# Designing a minibinder for a Burkholderia surface-adhesin E family protein

The target is a surface-adhesin E family protein from the Burkholderia cepacia complex, possibly a single domain of it. Its binding site is a face of beta strands and neighboring loops, with aromatic, aliphatic, polar and charged side chains.

Target sequence: MSLLSMACLAEGQELFQLSNSGQQQRYLDVDSVKRLEDEQVDFAIRQISSRGYRPATASERVAISATEYVVDCRRNRWKSVKIRYITDEGKDVGHADVPAPDRTWNDIAPGGELETVRNKLCATG

The binder is a helical protein of 84 residues that meets the site mainly through its second and third helices and the loop after them.

Starting binder: SLAKKYKKAVKEFLEALKKGDKKGAEKAIEKTKDNEEIADLMQELFVYHQVLPISEKRVKKIEKELDKVDTVEEIIEVLKKALQ

The predicted pose of the binder on its target:
Amino acid sequence: MSLLSMACLAEGQELFQLSNSGQQQRYLDVDSVKRLEDEQVDFAIRQISSRGYRPATASERVAISATEYVVDCRRNRWKSVKIRYITDEGKDVGHADVPAPDRTWNDIAPGGELETVRNKLCATG
Amino acid sequence: SLAKKYKKAVKEFLEALKKGDKKGAEKAIEKTKDNEEIADLMQELFVYHQVLPISEKRVKKIEKELDKVDTVEEIIEVLKKALQ
Repeated sequence: MSLLSMACLAEGQELFQLSNSGQQQRYLDVDSVKRLEDEQVDFAIRQISSRGYRPATASERVAISATEYVVDCRRNRWKSVKIRYITDEGKDVGHADVPAPDRTWNDIAPGGELETVRNKLCATG
Repeated sequence: SLAKKYKKAVKEFLEALKKGDKKGAEKAIEKTKDNEEIADLMQELFVYHQVLPISEKRVKKIEKELDKVDTVEEIIEVLKKALQ
């Protein structure tokens, strides 16, 4: 876990680590979870990039992207809605919406991060 | 040349994304770190791939566009269009 920004460690925010590939760390934001109708769950995954970068729709360089996902627990699939861009000080400086034609369902891959999220969030036996 | 180096790195990056090889994608970005604009565009595309997985058809299209260009500035424009 990086110690570069206390805001990235989120005062009181509960994060569950999904992966660490060296320069990218990905966490489920547990406090972001919302149950929707039709056995769907909405949540954010925070990706922390150690190098930082400047997305086209952000006004500043960012270390964090927070992506909003929906998982369909019944059909075992996922989609994404938007990305929010956050500086290492915790400032929200832009976003990118996934265009409506691209908000399609994807099957949850075995062994992947979204399977882990499904297992954690979908209370199925 | 620098353009040849970056073009190779971008192709390696796209192939890594297609295979779900996150470490390979990161290594490809590292090969472009001397050009911050290219590295930032690749990182943005990497993040976007987590949001919307890049299809094989889209990868092939981007690779074909890269084959048509010979300058760093043209490579940057290919990457910018890939994010649109």

All structures and outcomes here are computed predictions, and none has been checked by experiment. Each variant is made from the baseline, the best design so far, and compared with it.

## V51N

What happens when asparagine replaces the binder's Val51, at the end of helix 3? The model finds the variant more likely to bind, and it becomes the baseline. Valine lies against target Thr67, Ser80 and Ile83, whereas asparagine hydrogen-bonds to Tyr69 and rests on Trp78 and Leu114. Pairing with the tyrosine hydroxyl plausibly helps, although other contacts shift too, with binder Tyr48 reaching target Pro99 and Asp102.

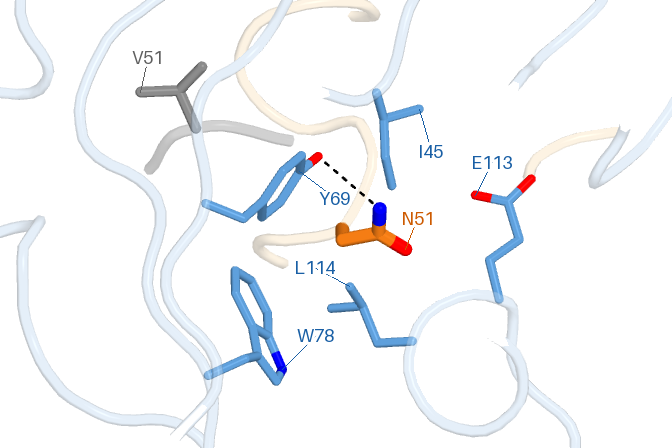
V51N with the old binder laid onto the new pose, showing the old side chain in gray, the new in orange, and target residues including Tyr69, Trp78 and Leu114 in blue. Throughout, dashed lines are the polar contacts of just the one model drawn; the discussion ignores those that don't recur across predictions.

## D40L

How does leucine fare in place of the binder's Asp40 in helix 3? It is predicted to destabilize the complex severely, so Asp40 stays. Aspartate forms salt bridges with target Arg51 and Arg61, touches Tyr53 and hydrogen-bonds to the Arg54 backbone. The variant cannot be placed reliably on the target, probably because leucine offers neither charge nor side-chain hydrogen bonds.

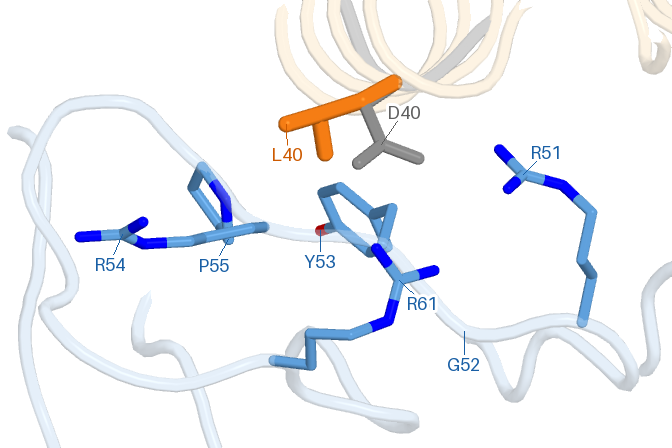
D40L laid onto the earlier pose, beside target Arg51, Tyr53, Arg54 and Arg61.

## N51S

What does serine do at binder position 51? Predicted binding is about the same, and asparagine is retained. Serine keeps the hydrogen bond to target Tyr69 and the contact with Trp78, giving up Leu114 while bonding to Arg26. Another small, neutral, polar side chain can apparently do the job.

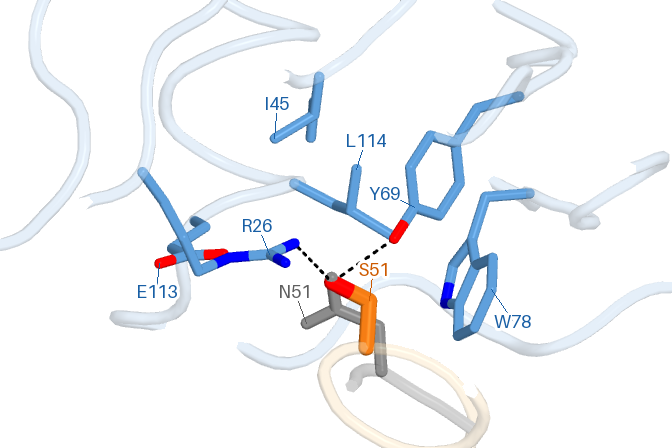
N51S among target Arg26, Tyr69, Trp78 and Leu114.

## Y48H

What follows from exchanging the binder's Tyr48, in helix 3, for histidine? The mutation is predicted to stabilize the complex and is carried forward. Tyrosine touches target Ile83, Val98 and Pro99 and hydrogen-bonds to Asp102. Histidine keeps only Ile83, while binder Glu44 gains a hydrogen bond to target Tyr85. The smaller ring may let the helix settle better, though the contacts explain this only partly.

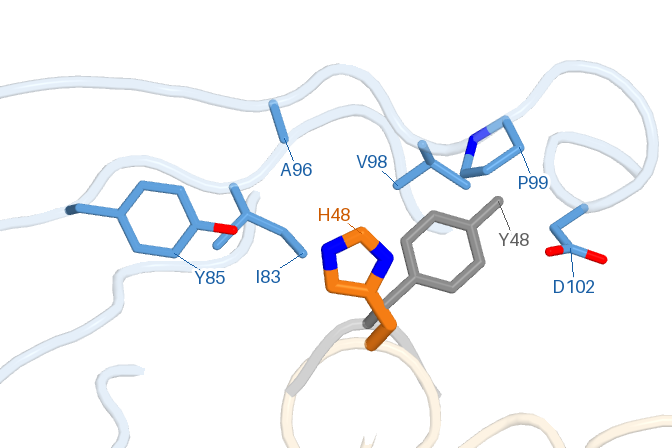
Y48H near target Ile83, Tyr85, Val98, Pro99 and Asp102.

## N51K

What if the binder's Asn51 becomes lysine? By the model, this variant is far less likely to bind, and it is dropped. Asparagine hydrogen-bonds to target Tyr69 and Glu113 in this baseline. Lysine makes a salt bridge with Glu113 but loses the bond to Tyr69 and brings its positive charge close to Arg26. Those costs seem to outweigh the new charge pair.

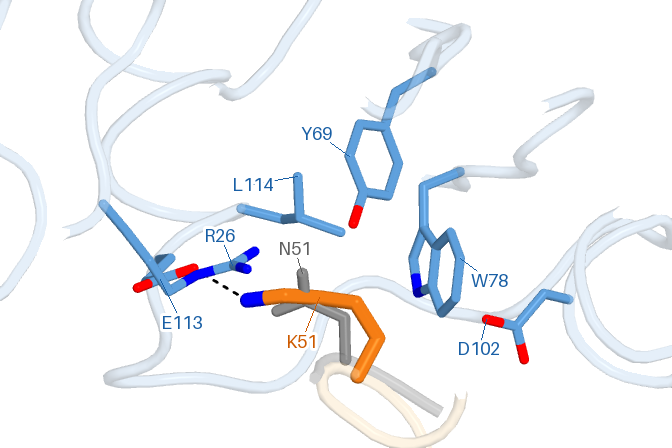
N51K with target Arg26, Tyr69, Trp78 and Glu113.

## L41Y/L52M

How do tyrosine at binder position 41 in helix 3 and methionine at loop position 52 act together? They make binding more likely in the model, and both join the baseline. Leu41 has no lasting target contact, whereas tyrosine reaches target Ala56. Methionine trades the contacts of Leu52 with target Trp78 and Asp102 for Ile83 and Val98, a nonpolar patch suited to its flexible chain. Either mutation, or both, could be responsible.

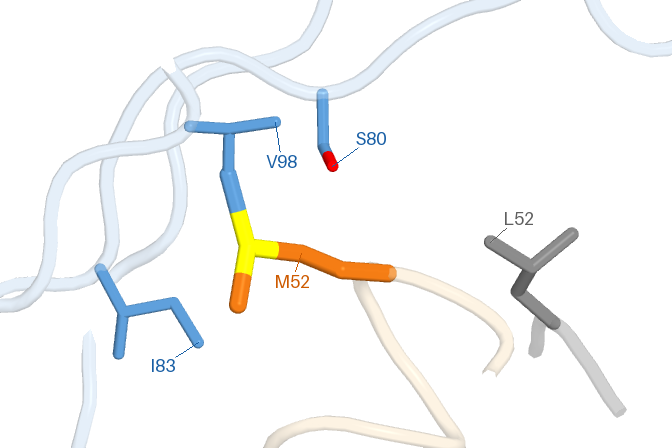
L52M by target Ser80, Ile83 and Val98, with the old binder laid onto the new pose.

## Q43L/V72T

What comes of leucine at binder position 43 in helix 3, with threonine at 72 in helix 5? The prediction hardly moves, and neither is kept. Gln43 hydrogen-bonds to target Gln24 and Ser49. Leucine loses these bonds but stays against Tyr53 and adds Arg51, so packing may compensate. Binder position 72 makes no consistent target contact in either form.

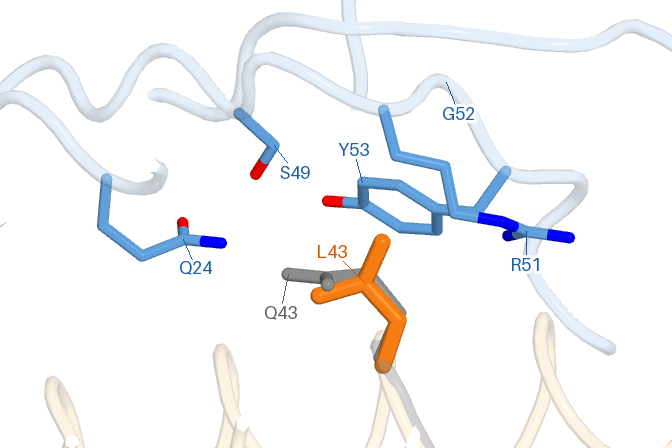
Q43L beside target Gln24, Ser49, Arg51 and Tyr53.

## P53A

How does the binder respond when its loop residue Pro53 becomes alanine? It is about as likely to bind, by the model, and proline remains. Proline rests on target Trp78, while alanine lies against Ile83 and Val98. Binder Met52 picks up the Trp78 contact, suggesting that the loop can rearrange at little cost.

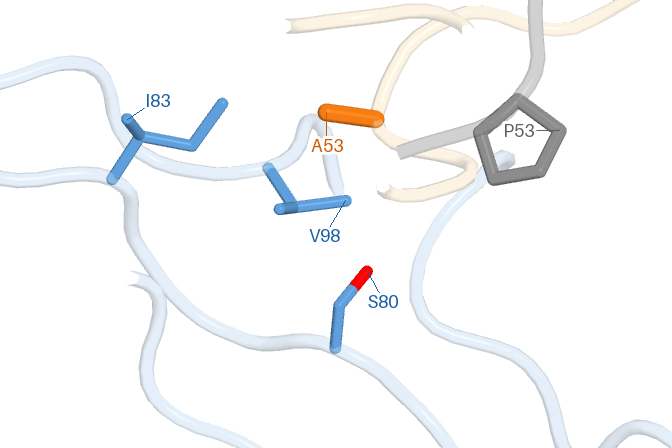
P53A near target Ser80, Ile83 and Val98, with the old binder laid onto the new pose.

## H48V/N51L

What is the effect of valine at binder position 48 together with leucine at 51? The pair is predicted to destabilize the complex greatly and is discarded. In this baseline, His48 hydrogen-bonds to target Tyr85, and Asn51 to target Arg26, Gln47, Thr67 and Tyr69. Valine only grazes the target. Leucine packs among target residues including Tyr69, Trp78 and Leu114, but its side chain cannot hydrogen-bond. Lost polar bonds are a likely cause, though the two mutations cannot be separated.

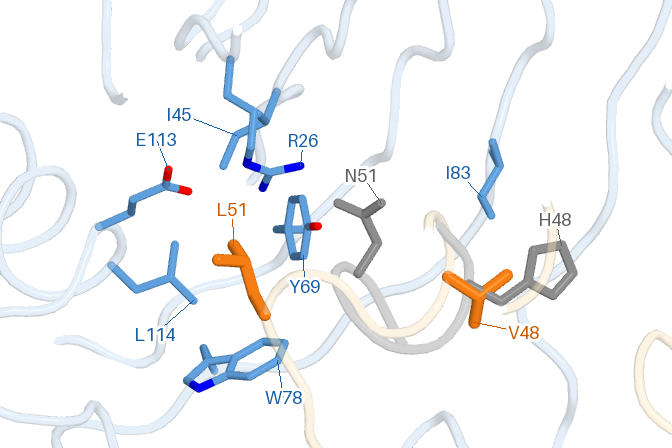
H48V/N51L with target Arg26, Tyr69, Trp78 and Ile83, the old binder laid onto the new pose.

## D40S

Where does serine at binder position 40 leave the design? It is less likely to bind, according to the model, so the baseline stands. Serine preserves the contact with target Tyr53 and the bond to the Arg54 backbone, but not the salt bridges to Arg51 and Arg61. The charge here appears to matter, even though binder Glu30 now pairs with target Arg51.

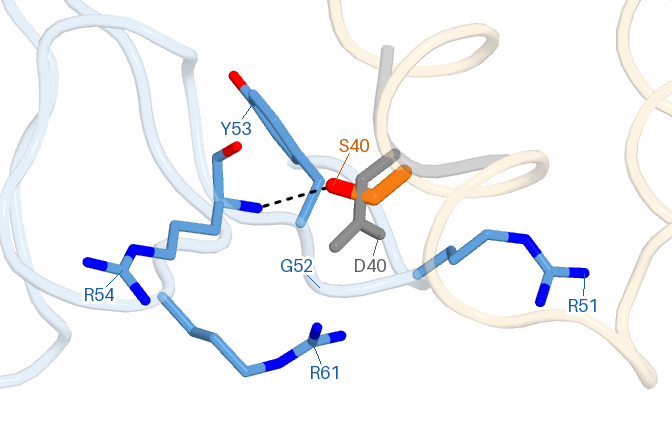
D40S facing target Arg51, Tyr53, Arg54 and Arg61.

## K22Y/Y41I

What happens with tyrosine at binder position 22 in helix 2 and isoleucine at 41? Predicted stability is essentially level, and the pair is not adopted. Position 22 loosens its contact with target Ser21, and position 41 loses target Ala56. Meanwhile, binder Gln50 engages target Arg26 and Gln47. The lost contacts may be minor, or offset by these gains.

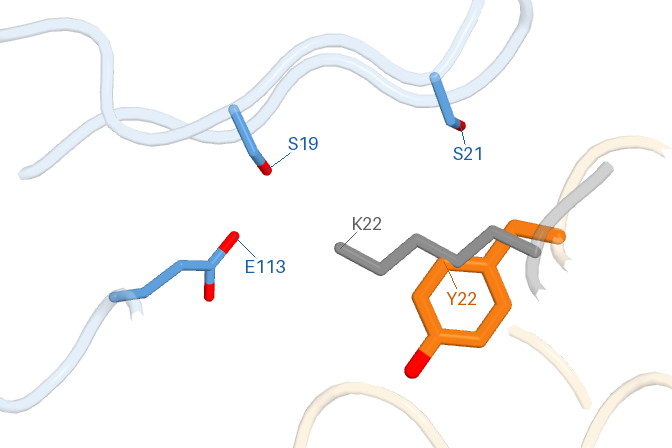
K22Y near target Ser19, Ser21 and Glu113.

## Q50D

How does aspartate compare with the binder's Gln50 in helix 3? The model makes this variant much less likely to bind, and glutamine stays. Glutamine only brushes the target, whereas aspartate forms a salt bridge with target Arg26. However, neighboring binder Asn51 loses its hydrogen bonds to target Arg26, Gln47 and Thr67 and shifts toward Trp78, Glu113 and Leu114. The salt bridge seems to disrupt a more valuable network.

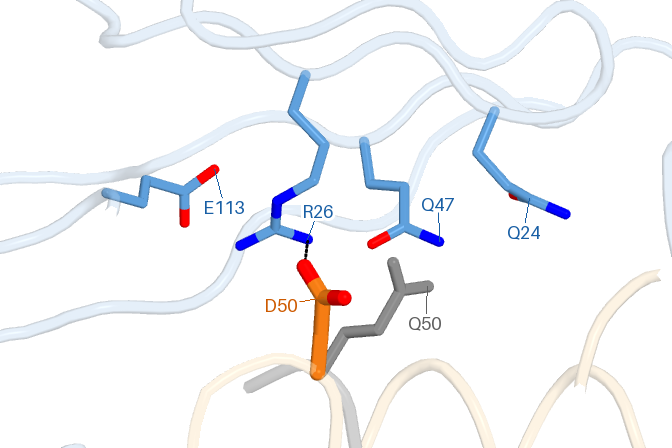
Q50D among target Gln24, Arg26, Gln47 and Glu113.

## I29V

What does shortening the binder's Ile29 in helix 2 to valine do? It leaves predicted binding much as it was, and isoleucine is retained. Both side chains merely skim target Arg51, so the missing methyl group presumably contributes little.

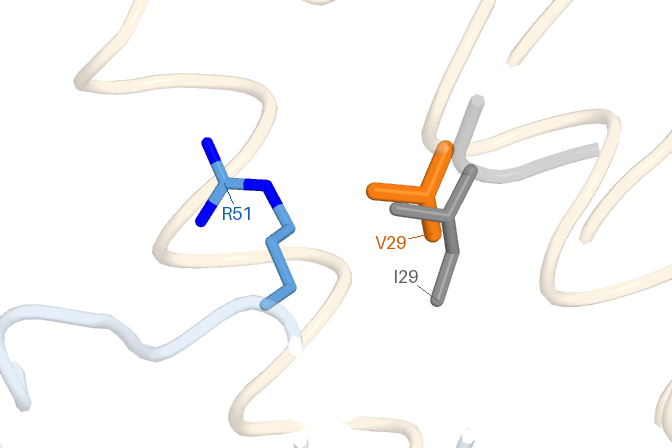
I29V beside target Arg51.

## E36W

What if tryptophan replaces the binder's Glu36 in helix 3? The mutation is predicted to destabilize the complex and is left behind. Glutamate forms a salt bridge with target Arg61, while tryptophan makes only glancing contact with Arg51. The large ring apparently finds no packing to repay the lost charge pair.

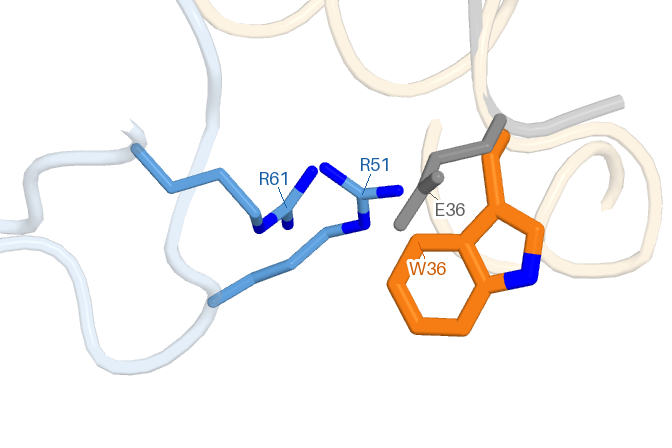
E36W with target Arg51 and Arg61.

## N51D

How does the binder fare when its Asn51 becomes aspartate? Binding is far less likely in the model, so asparagine stays. Aspartate still bonds to target Tyr69 and forms a salt bridge with Arg26, but loses the bonds to Gln47 and Thr67 and sits near negatively charged Glu113. Since the shapes are so similar, the probable causes are the added charge and the loss of the amide's hydrogen-bond donor.

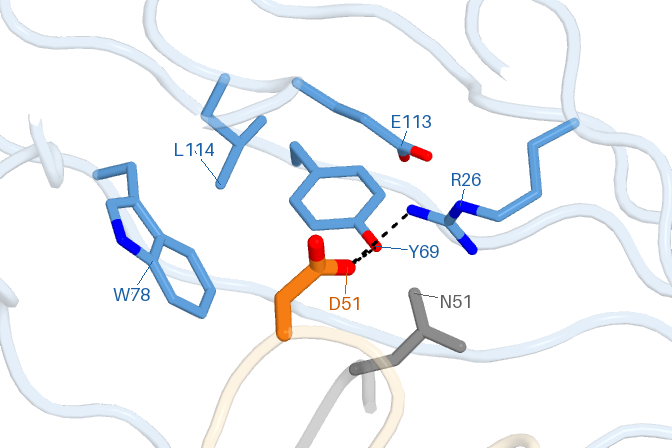
N51D by target Arg26, Tyr69 and Glu113, with the old binder laid onto the new pose.

## K22V/F46L/H48I

What results from valine at binder position 22, leucine at 46 and isoleucine at 48? Together they are predicted to stabilize the complex, and the variant becomes the baseline. Val22 keeps the contact with target Ser21, and Leu46, in helix 3, the one with target Gln24. Ile48 gives up the hydrogen bond to target Tyr85 but touches Ala96 as well as Ile83. Binder Lys23, Glu26 and Gln50 also gain contacts. A closer nonpolar fit is plausible, but no single mutation can be credited.

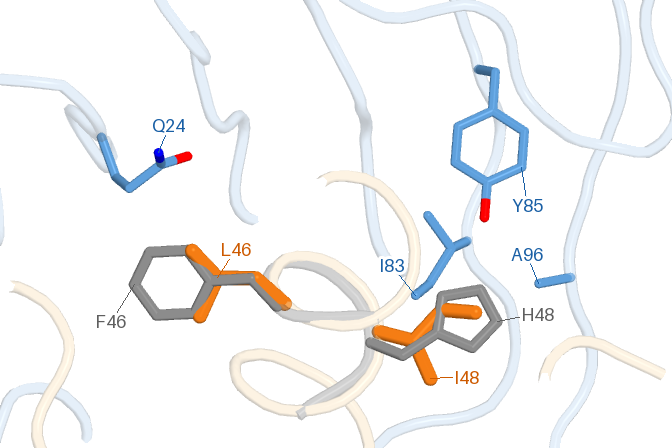
F46L/H48I against target Gln24, Ile83, Tyr85 and Ala96.

## I29M/E36F/N51E

How do methionine at binder position 29, phenylalanine at 36 and glutamate at 51 combine? A large destabilization is predicted, and the baseline is unchanged. Met29 has no persistent target contact, and Phe36 forfeits the salt bridge to target Arg61. Glu51 pairs with target Arg26, but abandons asparagine's hydrogen-bond network and approaches the like charge of Glu113. The changes at 36 and 51 echo E36W and N51D, though their shares here are unknown.

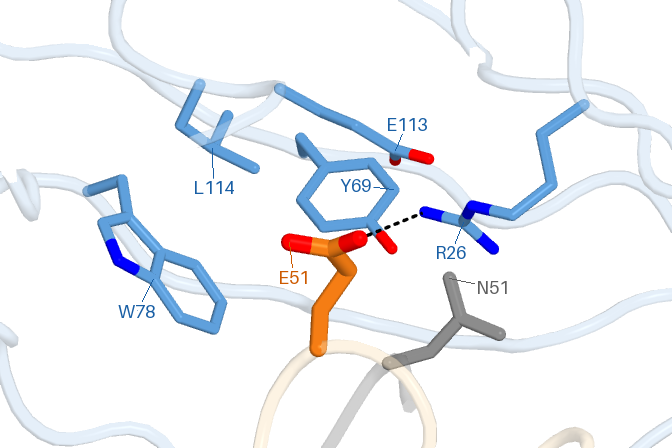
N51E near target Arg26, Tyr69 and Glu113, with the old binder laid onto the new pose.

## The design with K22V/L41Y/F46L/Y48I/V51N/L52M

The best design overall is the baseline reached with K22V/F46L/H48I. By the model it is far more likely to bind than the starting binder, and its interface is predicted with confidence.

Final binder: SLAKKYKKAVKEFLEALKKGDVKGAEKAIEKTKDNEEIADYMQELLVIHQNMPISEKRVKKIEKELDKVDTVEEIIEVLKKALQ

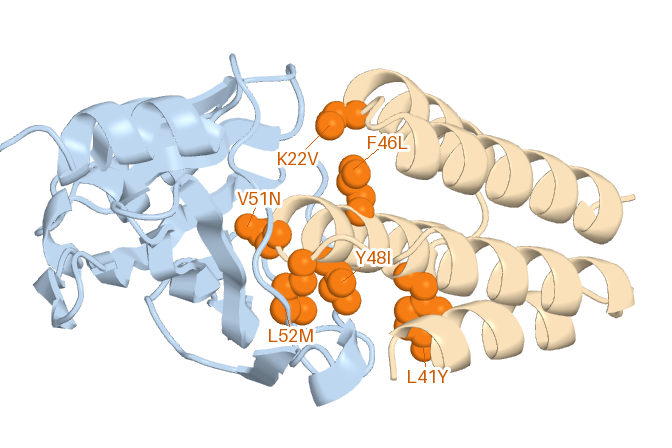
The whole final complex, with the target pale blue, the binder pale orange and side chains that differ from the start as orange spheres.

## What this target wants from a binder

The predictions favor an interface carried by binder helix 3. Near its start, acidic side chains at 36 and 40 meet target Arg61, with Asp40 also reaching target Arg51. At its end, position 51 does best with a small, neutral hydrogen-bonding residue, asparagine or serine, facing target Tyr69 and Arg26.

Nonpolar side chains at binder positions 48 and 52 appear to suit the patch around target Ile83, Ala96 and Val98, although Ile48 and Met52 each arrive alongside other mutations. Binder positions 29, 43 and 53 tolerate the substitutions tried.

The predictions argue against removing the acids at binder positions 36 and 40, placing either charge at 51, or introducing aspartate at 50. Leucine at 51 is also suspect, though untested alone. Around target Arg26 and Glu113, they favor preserving the neutral hydrogen-bond network over adding a salt bridge.